Antibody Fv variants against a bacterial DUF4286 domain-containing protein

This site on a bacterial DUF4286 domain-containing protein poses a problem of mixed chemistry. Its largely helical surface sets methionine, leucine and tyrosine among acidic and basic side chains, so a binder must cover nonpolar groups while accommodating charges that prefer water. All structures and binding outcomes here are computed, not measured.

Target: MYIYNVTVNIEKSVHDEWLAWMKETHIPDVMSTGMFVSNRILHVMVEEEAGITYSIQYEVKDMETLKLYHEMYAPKLQAEHTEKFKDKFVAFRTILRVEHNHKPE

Starting Fv: VH: EVQLVQSGAEVKKPGASVKVSCKASGYTSTSKLMHWVRQAPGQGLEWIGYINLDTRRATYARKFQGRVTMTADTSTSTVYMELSSLRSEDTAVYYCARLPNYGNPTENYWGQGTLVTVSS VL: DVQVTQSPSSLSASVGDRVTITCRSSQSLKEGRRINLISWYLHKPGKAPQLLIYEASNRLSGVPDRFSGSGSGTDFTLTISSLQPEDFATYYCQQLYGPTYTFGQGTKVEIK

Folding the sequences together gives this model.
């Protein structure tokens, strides 16, 4: 099990529009591809001089599925985000492998 | 213009294997996936799987998992589909194809088809 | 794997009739889908399948405007507004979901 994590710093001027669009449109579109098991969007609680930082996490069963997502779906989905919020965000991507998942009793 | 040219018809006995080739030319699409689809007599179209031409990794429909192998030879622009442990119900026309996807939603190119007949 | 079910399996109609074919995905109806990767094909014996509709509702360039597609989520429809003699064929919906492609079982349209 892997997590495809997208870290976004979004400008305050478009933050409310961006967050609503992420929850109502973009994340549902990404999930509707059928490539991901689940999603979580997290506000990153850090001191920042500019913008607001979020972690958007998509759980995927294996690396092959994530690679196929990048081939089949990601270019168009990423372009839609970039076109709508051009020059108003920065993003970077990390891939995390779940090494342990502990549930309390 | 994309052209997909397949190898000729095959007659096989039950338990044998068949390897069908598909040579591609005239690529103008950014899609990297070559699909295989079959149609048995009197039946509908059935997706078998695809191979990614860049990575050479294949994804197979669950029904064919374990019996099908897809390979690619980039030096000759040729893709192969091998189906093993043949049964009479594997008698069908086998197509290589380029199919619609999210980035290329109008993609529709088919080979001429290869008849594979499995009979005792 | 996602299953795709077409209805009806076959039909007979006269030239000029309106024909409706439905395609239903086994994917849950509660999953609101914005990406409708349903394609509709026309297939005649001895010919390659011809793409008619892509992304559920978009007519491919060169396809007559009597062909239209609609639907979203799990329920999709192909409509032929005025059936012509050249329209007798088998029609397929095809869904892409995740990494996998699924064809419906087909609908044979016969002209009376």
């Amino acid at each position: 099990m892997y997590i495809y994590n997208v870290t976004v710093n979004i400008e305050k001027s478009v933050h409310d529009e961006w967050l609503a669009w992420m929850k109502e449109t973009h994340i549902p579109d990404v999930m509707s591809t059928g490539m991901f098991v689940s999603n979580r969007i997290l506000h990153v609680m850090v001191e920042e001089e500019a913008g607001i930082t979020y972690s958007i996490q998509y759980e995927v069963k294996d690396m092959e599925t994530l690679k196929l997502y990048h081939e089949m779906y990601a270019p168009k989905l990423q372009a839609e985000h970039t076109e709508k919020f051009k020059d108003k965000f920065v993003a970077f991507r990390t891939i995390l492998r779940v090494e342990h998942n502990h549930k309390p009793e | 213009e994309v052209q997909l040219v397949q190898s000729g018809a095959e007659v096989k006995k039950p338990g044998a294997s068949v390897k069908v080739s598909c040579k591609a030319s005239g690529y103008t699409s950014t899609s990297k996936l070559m699909h295989w689809v079959r149609q048995a007599p009197g039946q509908g179209l059935e997706w078998i799987g695809y191979i990614n031409l860049d990575t050479r990794r294949a994804t197979y429909a669950r029904k064919f998992q374990g019996r099908v192998t897809m390979t690619a030879d980039t030096s000759t622009s040729t893709v192969y589909m091998e189906l093993s442990s043949l049964r009479s119900e594997d008698t069908a026309v086998y197509y290589c194809a380029r199919l619609p996807n999210y980035g290329n939603p109008t993609e529709n190119y088919w080979g001429q088809g290869t008849l594979v007949t499995v009979s005792s | 794997d996602v299953q795709v079910t077409q209805s009806p399996s076959s039909l007979s109609a006269s030239v000029g009739d309106r024909v409706t074919i439905t395609c239903r995905s086994s994917q849950s109806l509660k999953e609101g889908r914005r990406i409708n990767l349903i394609s509709w094909y026309l297939h005649k014996p001895g010919k390659a399948p011809q793409l008619l509709i892509y992304e559920a509702s978009n007519r491919l360039s060169g396809v007559p405007d009597r062909f239209s597609g609609s639907g979203s989520g799990t329920d999709f429809t192909l409509t032929i507004s005025s059936l012509q003699p050249e329209d007798f064929a088998t029609y397929y919906c095809q869904q892409l979901y995740g990494p996998t492609y699924t064809f419906g079982q087909g609908t044979k349209v016969e002209i009376k």

Numbering runs sequentially along each chain rather than by an antibody scheme. Binder residues are marked VH or VL, and unmarked residues belong to the target. Each trial mutates the template, the best design so far, and is compared with it.

1. VL R33→S shortens a CDR-L1 arginine that only grazes S32. The variant is predicted to bind much worse, and no reliable pose emerges. So light a contact does not explain the loss. The starting Fv remains the template.

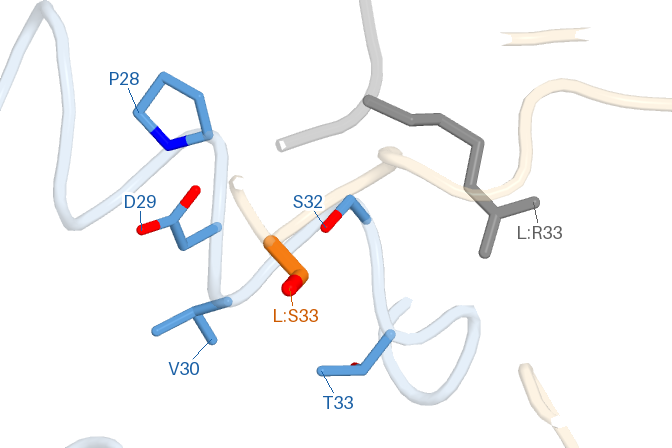
VL R33→S overlaid on the template's pose near D29, S32 and T33, with the old side chain gray, the new one orange and target residues blue. The close-ups each come from a single predicted structure, whose polar contacts are dashed; the text follows the consensus of the predictions, so the two can differ.

2. VH L33→N, VH N52→S and VL R34→E replace, respectively, a contact with M72, a hydrogen bond to E71 and a salt bridge with D29. Predicted affinity is far lower, and the Fv cannot be placed with confidence. Glutamate may repel D29, but its effect is not separated from the other two.

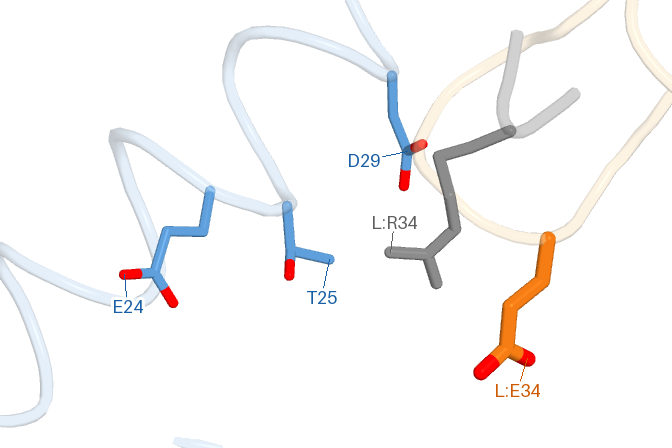
VL R34→E overlaid on the template's pose, with E24, T25 and D29.

3. VH N52→S, VL R33→K and VL Y97→L change residues that hydrogen-bond to E71, brush S32 and rest on G34. The modelled interaction gets weaker. None of the replacements keeps a steady contact, and CDR-L3 also loses its hold on T33 and M35. New VH contacts with K67, L68 and E71 apparently do not compensate.

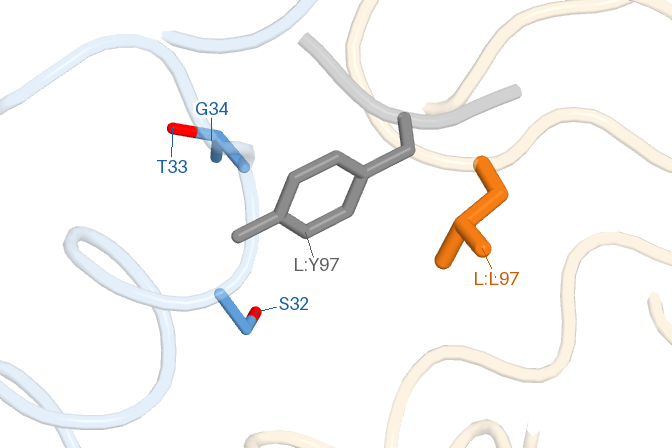
VL Y97→L beside S32, T33 and G34.

4. VL L96→D puts a carboxylate in CDR-L3 where leucine lies against M72 and Y73. This variant is predicted to bind much more weakly, with no dependable pose. The likely cost is lost nonpolar packing, together with stripping water from a charge.

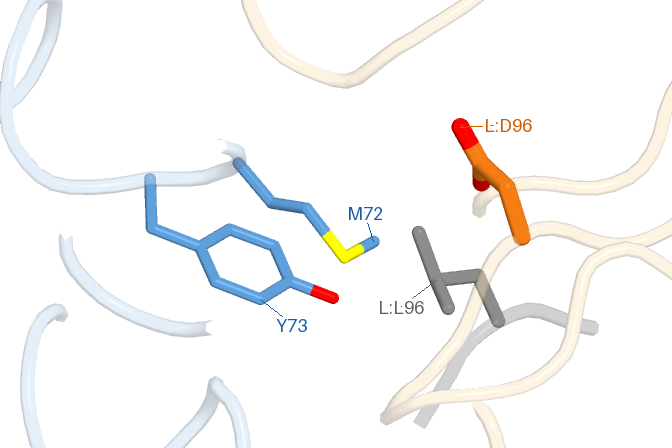
VL L96→D with M72 and Y73.

5. VH T55→I, VL Y97→V and VL Y101→L introduce aliphatic side chains where the old ones skim E71, cover G34 and skim M72. Predicted affinity is lower. VH I55 packs against E64 and K67, and VH gains hydrogen bonds to E71 and M72, but VL V97 hardly reaches the target and VL L101 has no steady contact. Losing the two rings may outweigh the gains.

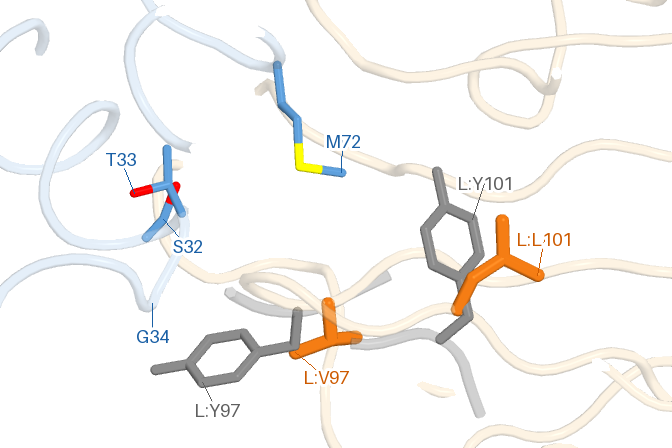
VL Y97→V and VL Y101→L with T33, G34 and M72.

6. VH A58→E changes a residue with no steady contact, VL G98→A one whose backbone hydrogen-bonds to T33 and Y73, and VL Y101→W one that brushes M72. Predicted affinity is essentially unchanged, so the template stays. In a shifted pose, VL A98 meets M72 and Y73 and VL W101 lies on M72, while other residues lose contacts with D29, M72 and E80. Gains and losses seem to cancel.

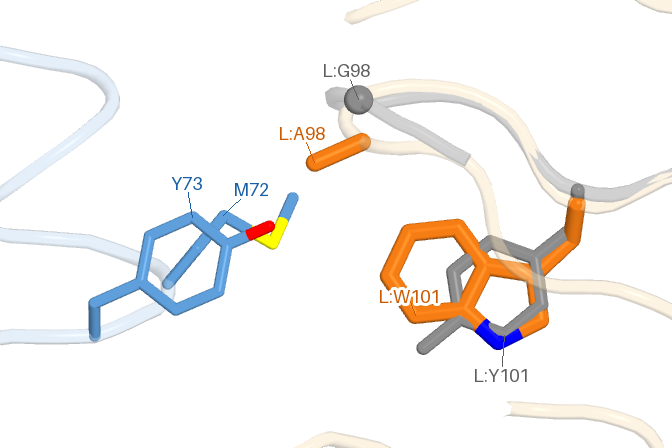
VL G98→A and VL Y101→W near M72 and Y73, with the template overlaid on the new pose.

7. VL I35→G removes a CDR-L1 side chain that leans on D29. The modelled interaction gets much weaker, leaving the pose uncertain. Glycine gives up that packing and probably makes the loop more flexible.

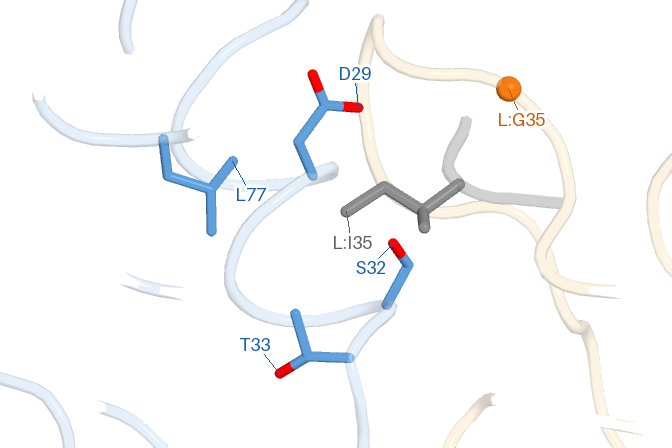
VL I35→G overlaid on the template's pose, with D29, S32, T33 and L77.

8. VH L33→Y, VL R33→H and VL R34→Q alter the packing on M72, the glancing contact with S32 and the salt bridge with D29. The variant is predicted to bind better and becomes the template. VL H33 rests on T25 and hydrogen-bonds to D29, and VL I35 gains a backbone hydrogen bond with S32, while VH Y33 and VL Q34 touch only lightly. A better-seated CDR-L1 is plausible, though no single mutation can be credited.

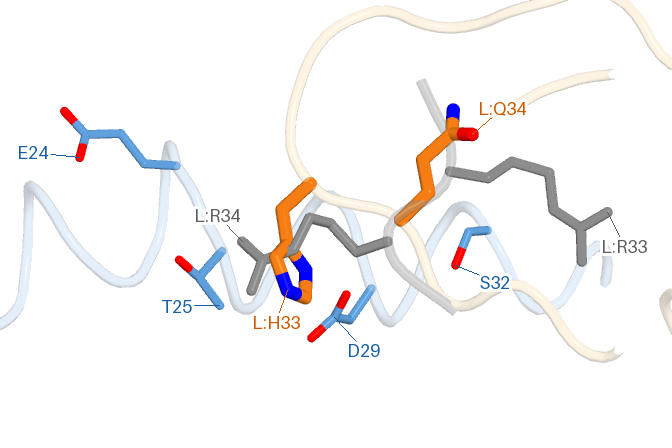
VL R33→H and VL R34→Q near T25, D29 and S32, with the previous template overlaid on the new pose.

9. VH Y33→L and VL H33→R restore starting residues, replacing a tyrosine that grazes E71 and M72 and a histidine that engages T25 and D29. Alongside them, VH R57→K changes an arginine paired with E71 but close to the positive K67. Predicted affinity is higher, and all three join VL Q34 in the template. VH L33 now packs against L68, E71 and M72, VH K57 lies along E64, and VL R33 forms a salt bridge with D29 and a backbone hydrogen bond with S32. Fuller packing and less repulsion may outweigh losses elsewhere, including the bond from VH N52 to E71.

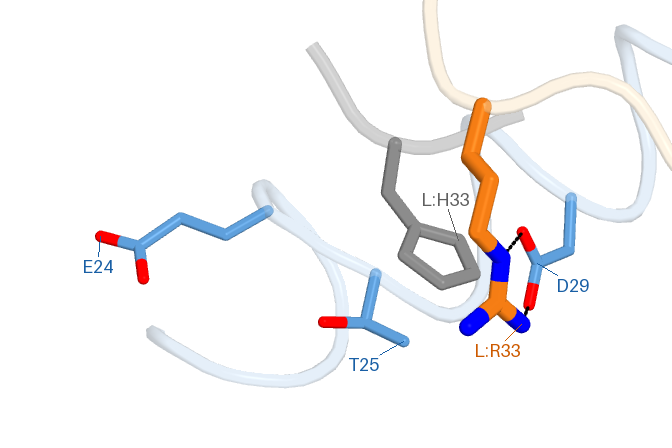
VL H33→R with E24, T25 and D29.

10. VL E55→L replaces the CDR-L2 glutamate that forms a salt bridge with K76. The Fv is predicted to bind far worse and finds no convincing pose. Leucine presumably leaves the lysine's charge without a partner.

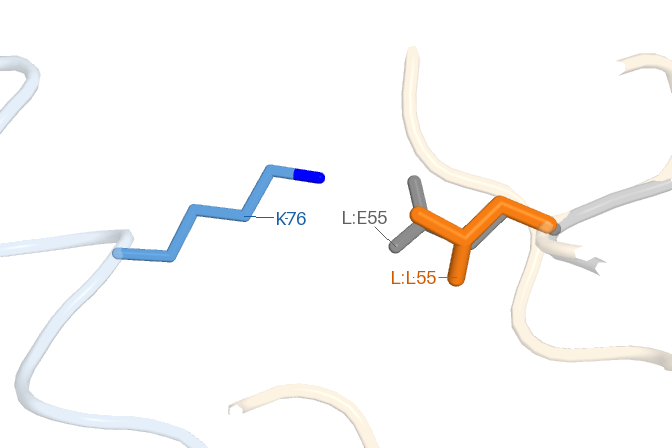
VL E55→L overlaid on the template's pose beside K76.

11. VH K32→Y and VH N52→I change hydrogen-bond partners of E71 and E64. VH Y102→M replaces a CDR-H3 ring that sits against Y73, K76 and L77 and hydrogen-bonds to E80. The modelled interaction gets far weaker. VH M102 keeps the packing but not the E80 bond, VH I52 meets L68, VH Y32 has no steady contact, and VH T55 loses E64. The combined loss of polar contacts is a likely cause.

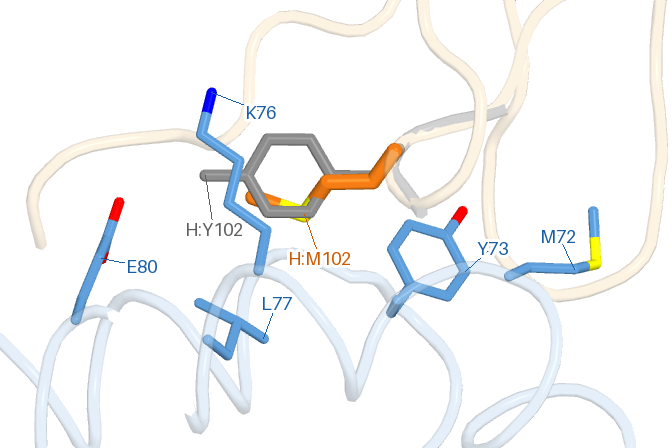
VH Y102→M with Y73, K76, L77 and E80.

12. VL G98→W places the largest side chain where the glycine backbone bonds to T33 and Y73. Predicted affinity is much lower. Tryptophan reaches E64, K67, L68, E71 and M72, but in a different pose. Alanine is tolerated within trial 6, so this much bulk probably cannot fit the original arrangement.

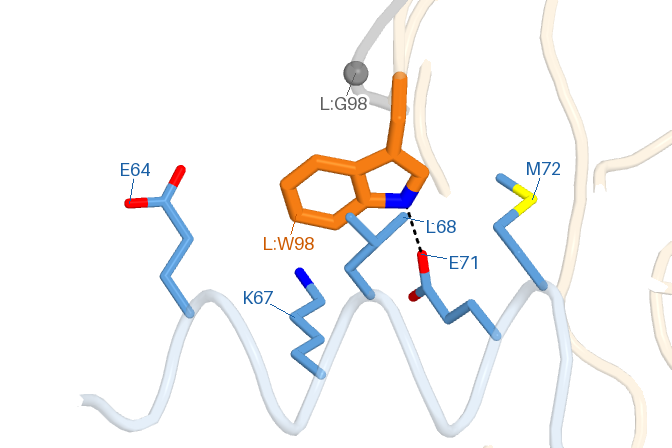
VL G98→W near K67, L68, E71 and M72, with the template overlaid on the new pose.

13. VH Y50→E, VL Y97→Q and VL P99→M replace rings resting on L68, G34 and M35. The variant is predicted to bind far more weakly, and its placement is unresolved. A charge beside L68, lost aromatic packing and a looser CDR-L3 could each contribute.

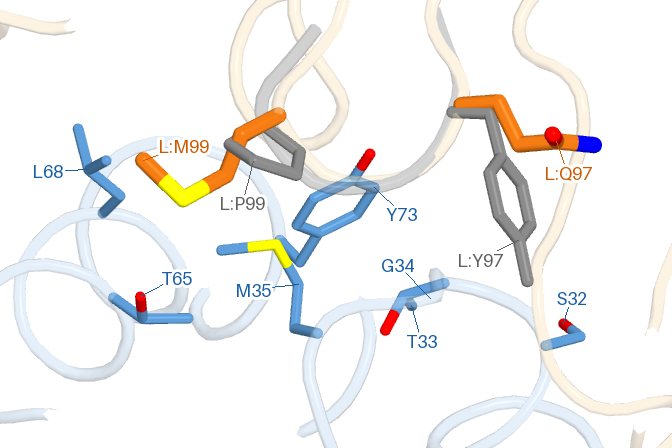
VL P99→M and VL Y97→Q overlaid on the template's pose, with G34, M35 and L68.

14. VH N52→T and VH T55→Q change CDR-H2 residues that hydrogen-bond to E64, while VH Y102→E replaces the ring spanning Y73, K76, L77 and E80. The result is predicted to bind much worse. VH T52 merely brushes L68, VH Q55 lies on K67, and VH E102 no longer engages L77 or E80. Lost hydrogen bonds and an acid near E80 are plausible causes.

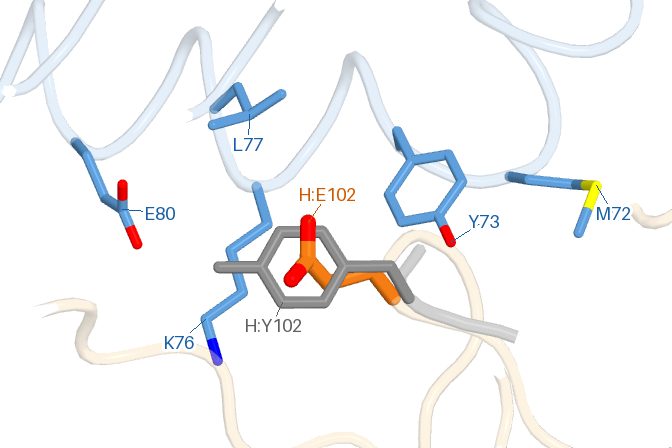
VH Y102→E with Y73, K76, L77 and E80.

15. VL Y101→R exchanges a ring, which in this template packs against M72, for a flexible cation. The modelled interaction gets much weaker. Arginine makes no lasting contact, and VH D54 ends up near the like-charged E71. Methionine probably prefers an aromatic face here.

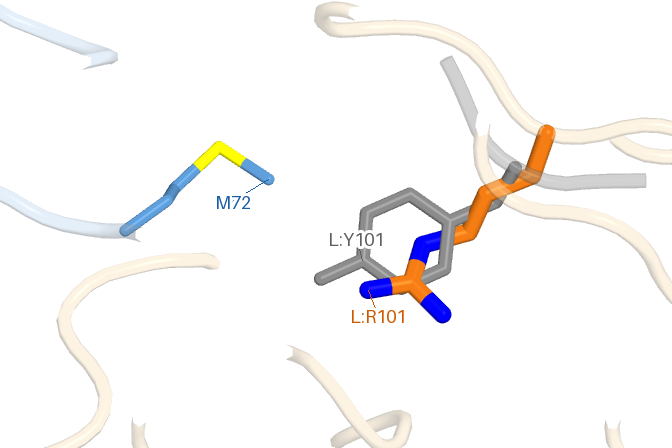
VL Y101→R beside M72.

16. VH G103→A adds a methyl group to a CDR-H3 residue whose backbone bonds to that of M72. The variant is predicted to bind more tightly and becomes the template. Alanine keeps the bond and packs against M72 and P75, while VL L29 gains contact with S32. The methyl likely fills a small gap and may steady the loop.

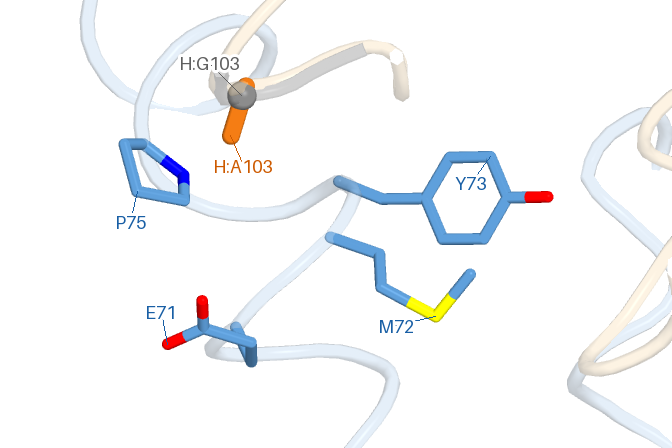
VH G103→A with E71, M72, Y73 and P75.

17. VL Y97→L, now alone, replaces the ring lying over G34. Predicted affinity is far lower, with no trustworthy pose. A flat ring probably suits the backbone exposed at glycine, consistent with the losses in trials 3, 5 and 13.

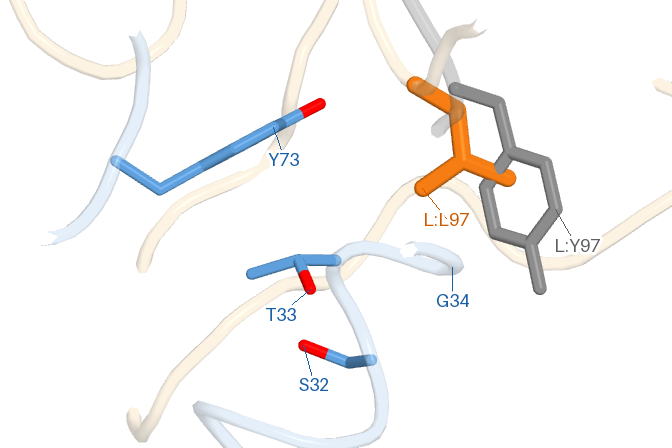
VL Y97→L overlaid on the template's pose, with T33, G34 and Y73.

18. VH Y102→F removes the hydroxyl from the ring on Y73, K76 and L77, VL R33→G removes an arginine now paired with both D29 and E80, and VL L37→A trims a leucine touching Y73. The Fv is predicted to bind much more weakly and has no reliable pose. Lost salt bridges and packing could account for this, so the hydroxyl's role stays open.

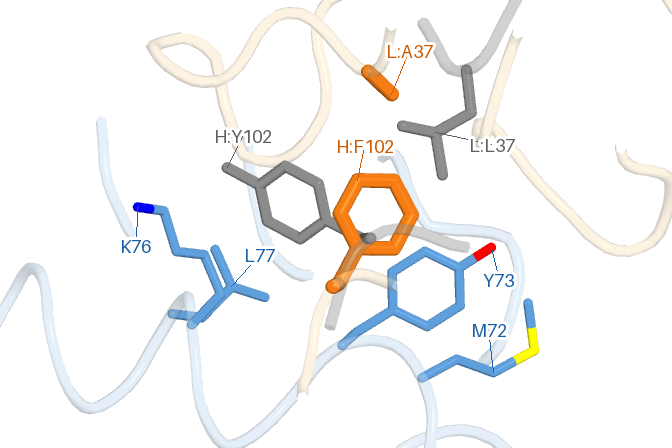
VH Y102→F and VL L37→A with M72, Y73, K76 and L77.

The best design comes from trial 16. It differs from the start by VH R57→K, VH G103→A and VL R34→Q, and is predicted to bind far better, with a confidently modelled interface.

Final Fv: VH: EVQLVQSGAEVKKPGASVKVSCKASGYTSTSKLMHWVRQAPGQGLEWIGYINLDTRKATYARKFQGRVTMTADTSTSTVYMELSSLRSEDTAVYYCARLPNYANPTENYWGQGTLVTVSS VL: DVQVTQSPSSLSASVGDRVTITCRSSQSLKEGRQINLISWYLHKPGKAPQLLIYEASNRLSGVPDRFSGSGSGTDFTLTISSLQPEDFATYYCQQLYGPTYTFGQGTKVEIK

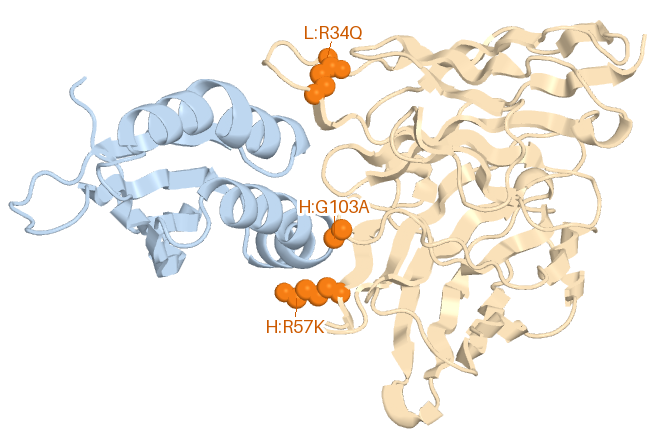
The final complex, with the target pale blue, the binder pale orange and side chains that differ from the start as orange spheres.

The predictions favor a nonpolar center around the target's L68, M72 and Y73. Single mutations support leucine at VL 96, an aromatic ring at VL 101 and alanine at VH 103. VH L33, VH Y50, VH Y102 and VL L37 complete this packing, though they are changed only in combinations. Against T33, G34 and M35, the favored CDR-L3 has tyrosine at VL 97 and a small residue at VL 98, followed by VL P99.

At the rim, the predictions favor complementary charges, with VL E55 facing K76 and VL R33 facing D29 and E80. They also favor keeping VL I35, perhaps for loop shape, and, less certainly, the hydrogen bonds from VH N52 and VH T55 to E64. The changes to avoid are charges in the nonpolar center, bulk at VL 98, loss of the ring at VL 97, loss of the acid at VL 55, and very small residues at VL 33 or VL 35.